Engineer: The target is a DUF4258 domain-containing protein: MAAAYARGRKGILYATTLAKVTFTRVEIRASARKHGISDEAMLHAYRNALRYVELEYNGEVQLLVIGTDQTGRLIELVIPADQPPRIIHADELRQKFYSYLR

The starting nanobody, numbered sequentially along its chain, is: QVQLQESGGGLVQPGGSLTLSCAASGYGQRILQMGWFRQAPGKENEGVAAIVMLTGYATYADSVKGRFTISRDNAKDTVYLRMNSLKPEDTAIYYCASGFYNRVTEEERYYWGQGTQVTVSS

Analyst: Every structure here, like every gain, loss or tie, is computed rather than measured.

Engineer: What do V52F and L54W, both in the binder's CDR2, do?

Analyst: Predicted affinity decreases against the starting design, which remains the reference. Binder V52 rests on target P85, and L54 on target Y46 and Y52. Two bulky rings may crowd these sites, but the variant has no reliable placement, and neither replacement is isolated.

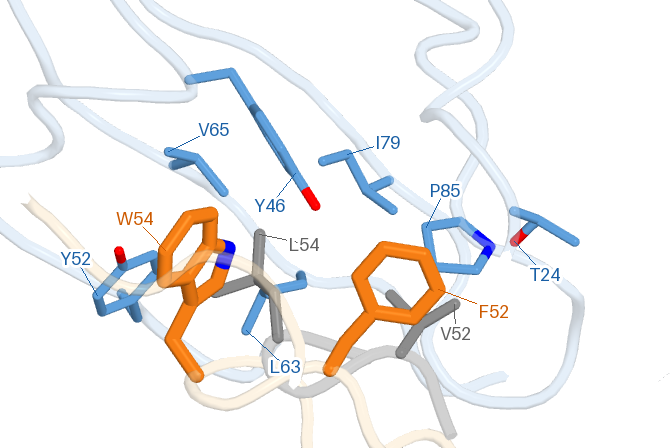
V52F and L54W near target Y46, Y52 and P85, with old side chains gray, new ones orange and target residues blue. In every panel, a dashed line is a polar contact in that particular model; only those that persist from model to model count as bonds in the text.

Engineer: And A50T with Y57S, in the same loop?

Analyst: The pair ranks lower. Binder A50 touches target V21, while Y57 lies against target Q83 and P84. The new pose is uncertain, so lost ring packing is only a possible cause.

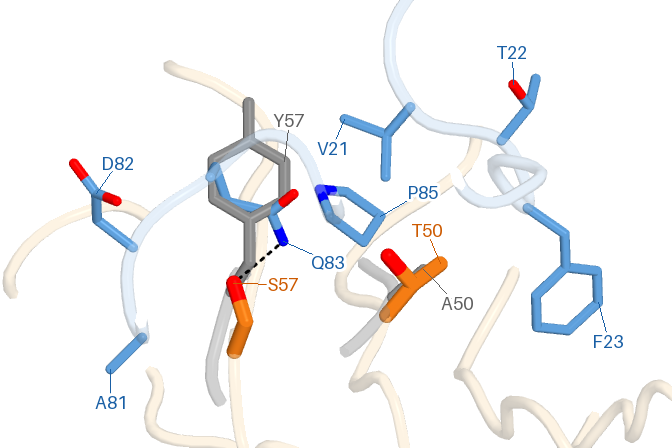
A50T and Y57S near target V21, F23 and Q83.

Engineer: What about V52E with Y110Q in CDR3?

Analyst: Predicted affinity decreases, with no dependable pose. Glutamate brings a charge to the position facing target P85, and glutamine removes a ring that meets target L18 and F23. Either could weaken nonpolar packing.

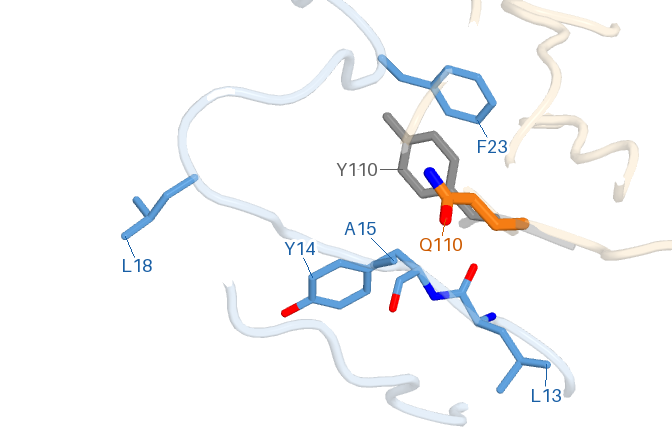
Y110Q near target L18 and F23.

Engineer: How does Y101Q in CDR3 fare?

Analyst: It ranks lower. The tyrosine lies against target R47, and a flat ring may suit arginine better than a flexible amide does. Where the glutamine sits is unresolved.

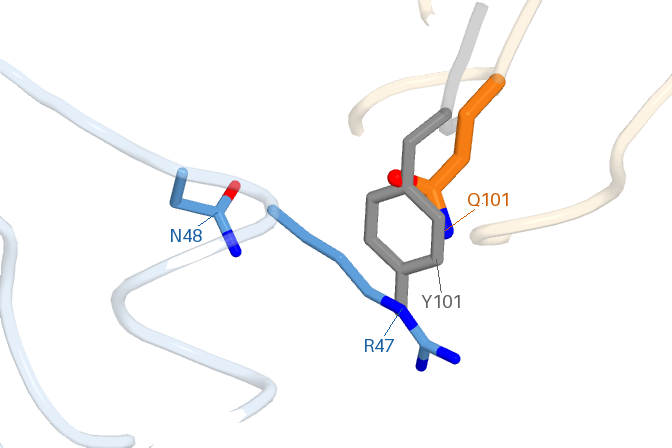
Y101Q near target R47 and N48.

Engineer: And E108Q, further along CDR3?

Analyst: Predicted affinity decreases. The glutamate only grazes target R25 and R47, but neutralizing it could remove a longer-range attraction to both. No trustworthy pose is available to check this.

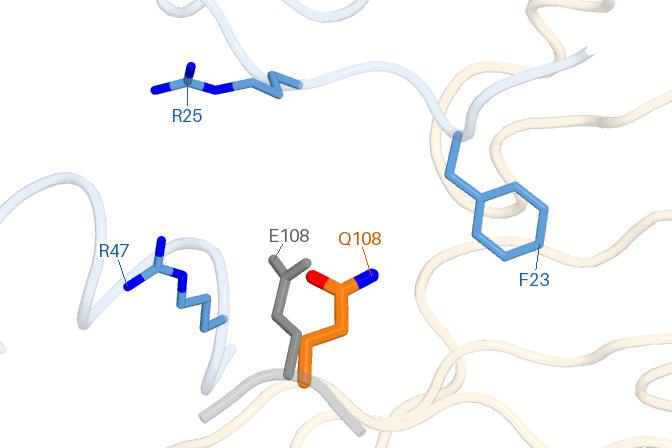
E108Q near target R25 and R47.

Engineer: What happens with G99L in CDR3?

Analyst: Predicted affinity increases, and this becomes the reference. Glycine has no stable contact, whereas leucine reaches target F23, plausibly covering a hydrophobic surface. The pose also shifts: binder E108 gains a salt bridge to target R47, binder Y57 reaches target D82, and binder Y110 leaves target L18.

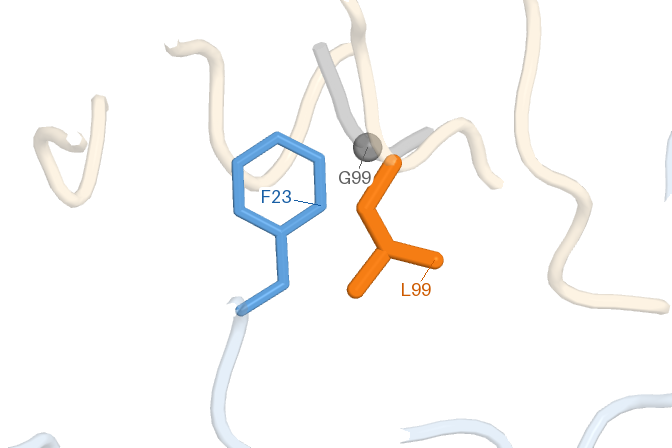
G99L beside target F23.

Engineer: On that background, what does T55S in CDR2 do?

Analyst: The ranking is essentially unchanged, so threonine stays. Threonine touches target L63, while serine, a methyl group smaller, touches target A81. One small contact seems to substitute for the other.

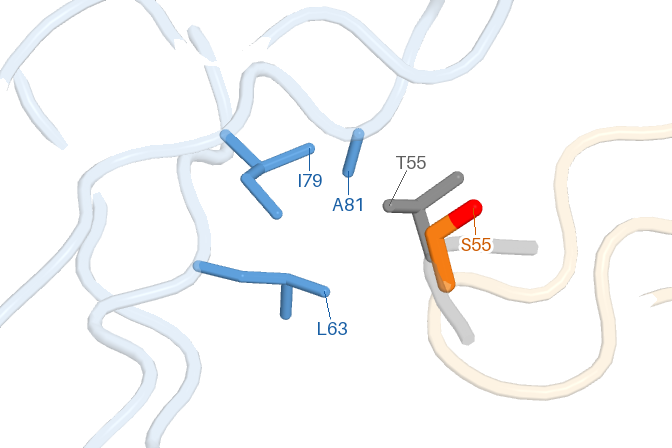
T55S near target L63 and A81.

Engineer: And Q33L in CDR1?

Analyst: Predicted affinity decreases sharply. Glutamine lies against target F23 and T24 and hydrogen-bonds to the T24 backbone. Leucine's side chain cannot make that bond, a likely cause, although the variant cannot be placed reliably.

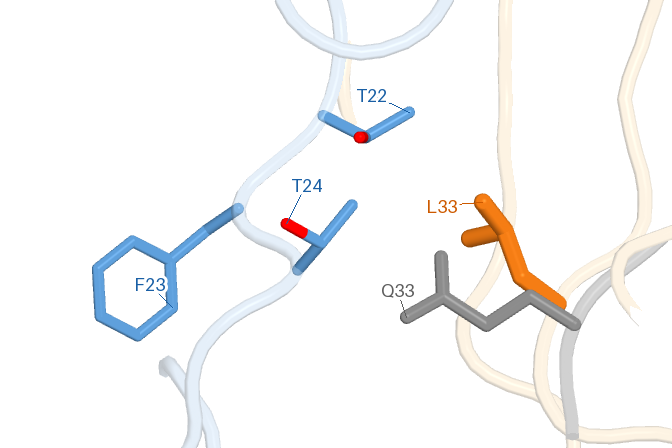
Q33L near target T22, F23 and T24.

Engineer: What about L54Y?

Analyst: It ranks about level and is not kept. Leucine contacts target Y46, Y52 and V65. Tyrosine trades V65 for target A49 and hydrogen-bonds to the Y46 backbone, while binder T55 gains target A81. The gains may simply offset the loss.

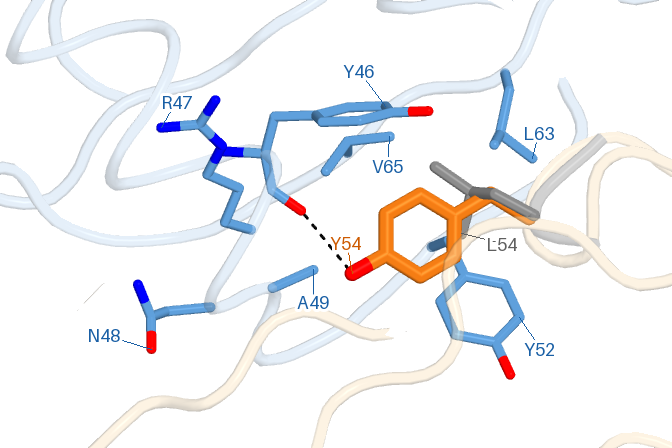
L54Y near target Y46, A49, Y52 and V65.

Engineer: How does Y110E do?

Analyst: It ranks higher and becomes the reference. Glutamate keeps the tyrosine's contact with target F23, and binder L99 now also touches target R25. A negative charge may suit the neighborhood of that arginine, though no new salt bridge appears.

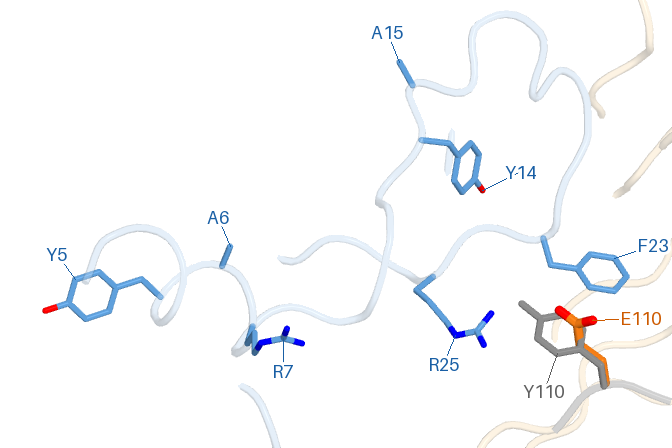
Y110E near target F23 and R25.

Engineer: What does Q33Y do?

Analyst: It ranks far lower, without a credible pose. In the reference, glutamine hydrogen-bonds to both the backbone and side chain of target T24. Tyrosine can form hydrogen bonds too, but its long, rigid ring probably cannot reproduce that geometry.

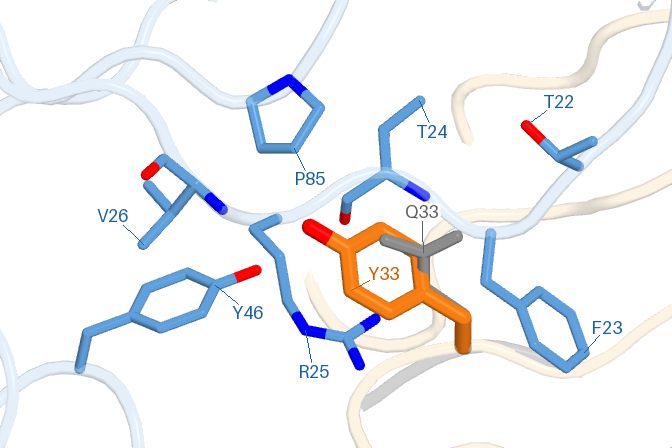
Q33Y laid onto the earlier design's pose, near target F23 and T24.

Engineer: And Y57L?

Analyst: Predicted affinity decreases greatly. Tyrosine spans target D82, Q83 and P84, while leucine misses P84. Binder V52 also loses target P85, L54 loses target L63, and framework N74 loses its hydrogen bond to target Y52. New contacts, from L54 to target A49 and T59 to target Q83, apparently do not compensate. The ring may help seat all of CDR2.

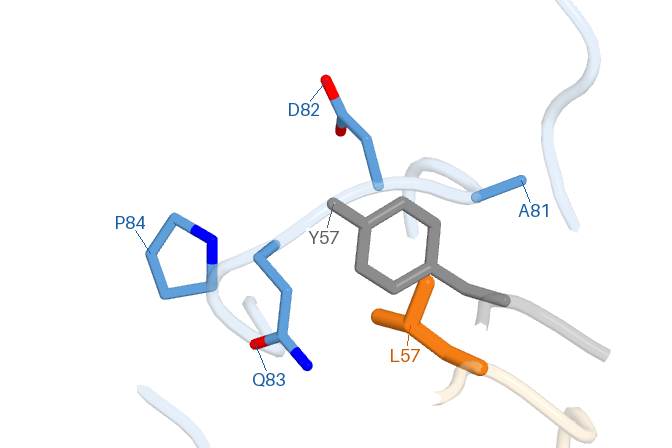
Y57L near target D82, Q83 and P84.

Engineer: What about Y57S together with E110M?

Analyst: This trial ranks far lower. Serine hydrogen-bonds with target Q83 but gives up P84. Methionine keeps target F23 while removing the charge. Binder L99 loses target R25, and the binder's N74 hydrogen bond goes too. Either replacement could be responsible, though the result fits a need for a ring at position 57.

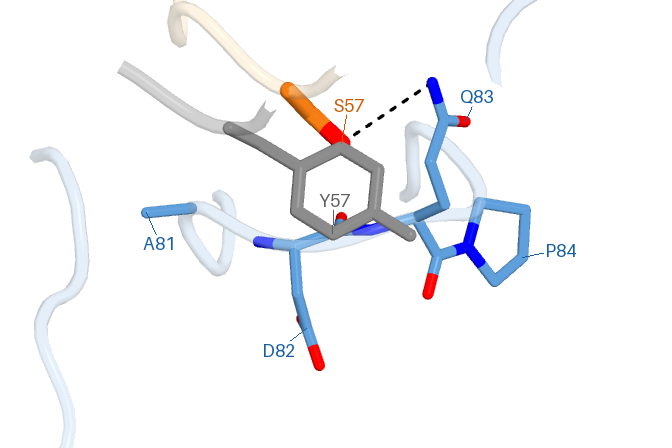
Y57S near target D82, Q83 and P84.

Engineer: And Y57F with R103T in CDR3?

Analyst: Predicted affinity holds about steady, and the reference stays. Phenylalanine preserves the contacts with target D82, Q83 and P84, suggesting that the ring matters more than the hydroxyl. Binder R103 hydrogen-bonds to target N48, which threonine only brushes, so that bond looks dispensable unless the two effects cancel.

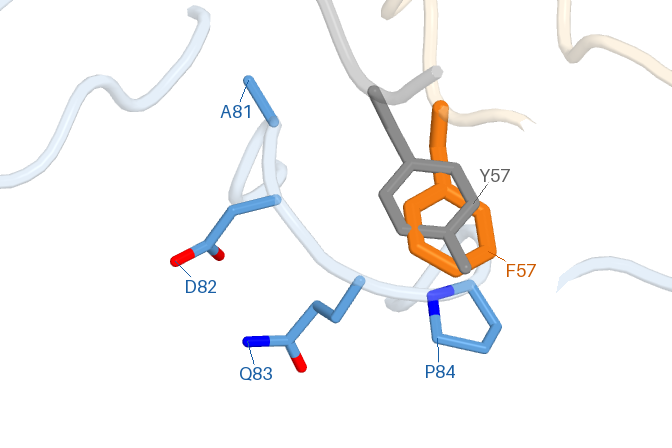
Y57F near target D82, Q83 and P84.

Engineer: How does Q33L fare now that the binder carries E110?

Analyst: It again ranks far lower, with its placement unresolved. Glutamine's hydrogen bonds to target T24 appear important on this background as well.

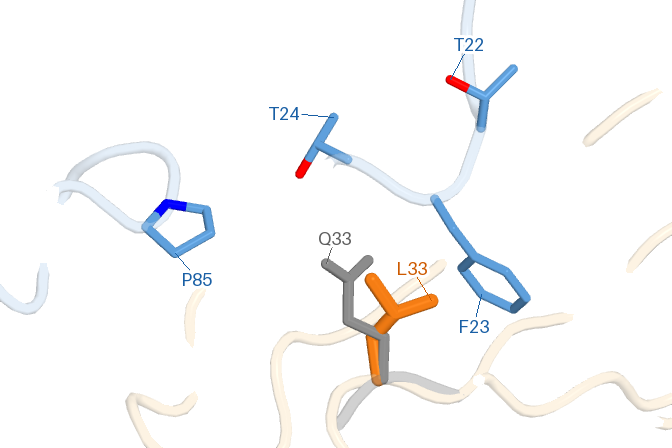
Q33L laid onto the earlier design's pose, near target F23 and T24.

Engineer: What do F100S and E106G in CDR3 do?

Analyst: Predicted affinity increases, and both enter the reference. Neither position has a lasting target contact before or after. Meanwhile, binder L54 loses target L63, and binder N74 loses its bond to target Y52. The contacts do not explain the gain, and neither replacement can be credited alone.

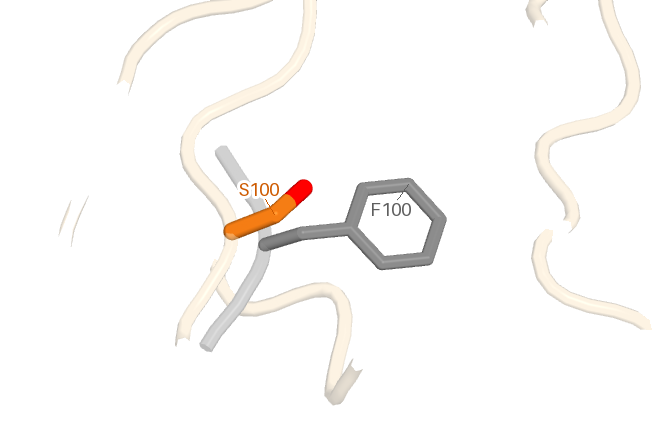
F100S, with no target residue close enough to draw.

Engineer: And A50D?

Analyst: It ranks lower. Alanine now sits against target F23, as does the aspartate replacing it. A charge beside that hydrophobic ring probably costs more than is gained from a new salt bridge between binder E110 and target R25.

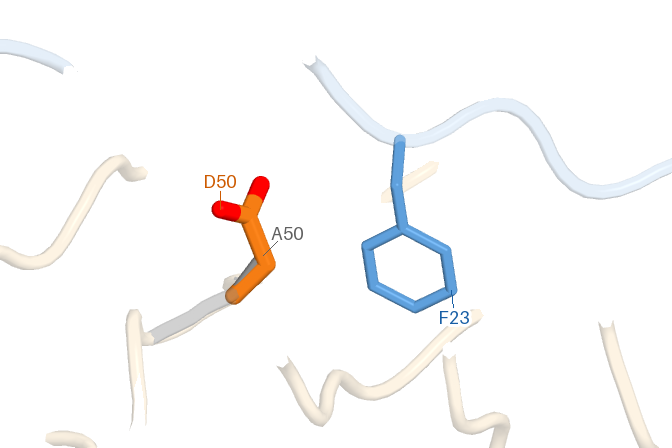
A50D beside target F23, with the old binder laid onto the new pose.

Engineer: What happens with E108Y?

Analyst: There is a large decrease in predicted affinity. Glutamate forms salt bridges with target R25 and R47. Tyrosine touches both and hydrogen-bonds to R47, but is neutral. Together with E108Q, this points to charge as the important feature.

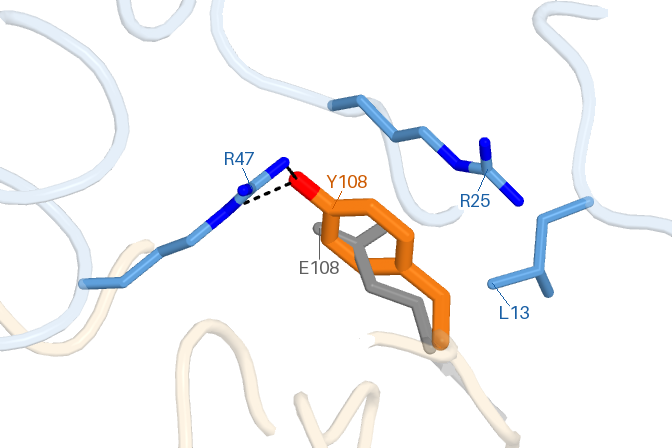
E108Y near target R25 and R47, with the old binder laid onto the new pose.

Engineer: And T59R in CDR2?

Analyst: It roughly ties the reference and is not adopted. Threonine scarcely reaches target V21, whereas arginine rests on it and hydrogen-bonds to the backbone of target T22. The cost of ordering a long, flexible side chain may cancel that benefit.

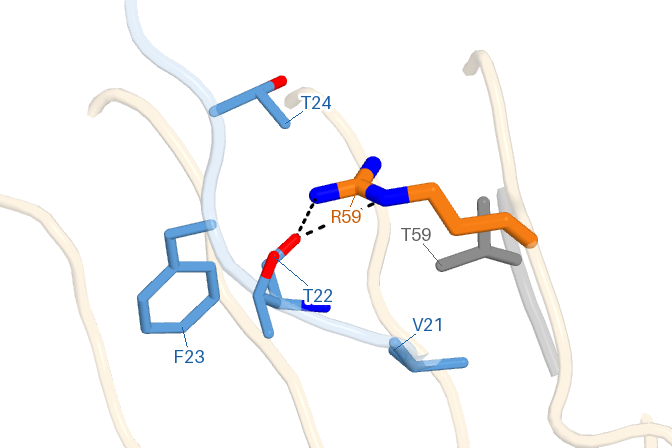
T59R near target V21 and T22.

Engineer: Which design is best overall?

Analyst: The one carrying G99L, F100S, E106G and Y110E, which ranks far higher than the start and has a confidently predicted interface: QVQLQESGGGLVQPGGSLTLSCAASGYGQRILQMGWFRQAPGKENEGVAAIVMLTGYATYADSVKGRFTISRDNAKDTVYLRMNSLKPEDTAIYYCASLSYNRVTGEEREYWGQGTQVTVSS

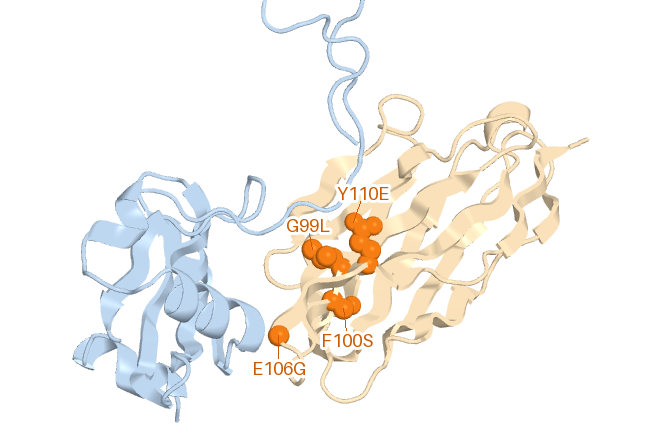
The final complex, with the target pale blue, the binder pale orange and side chains that differ from the start as orange spheres.

Engineer: What does this target want from a binder?

Analyst: The predictions favor nonpolar side chains around target F23, supplied by binder F37, A50, A97 and L99. They also favor glutamine at binder position 33 to hydrogen-bond with target T24, an aromatic ring at 57 across target D82 to P84, and glutamate at 108 to pair with target R25 and R47. At binder position 110, glutamate is preferred to tyrosine. Further packing comes from binder V52 on target P85, L54 on target Y46 and Y52, and Y101 on target R47.

Binder positions 54, 55, 59 and probably 103 tolerate some change, though added hydrogen bonds alone do not ensure higher predicted affinity. The predictions argue against leucine or tyrosine at 33, aspartate at 50, removing the ring at 57 or 101, and neutralizing 108.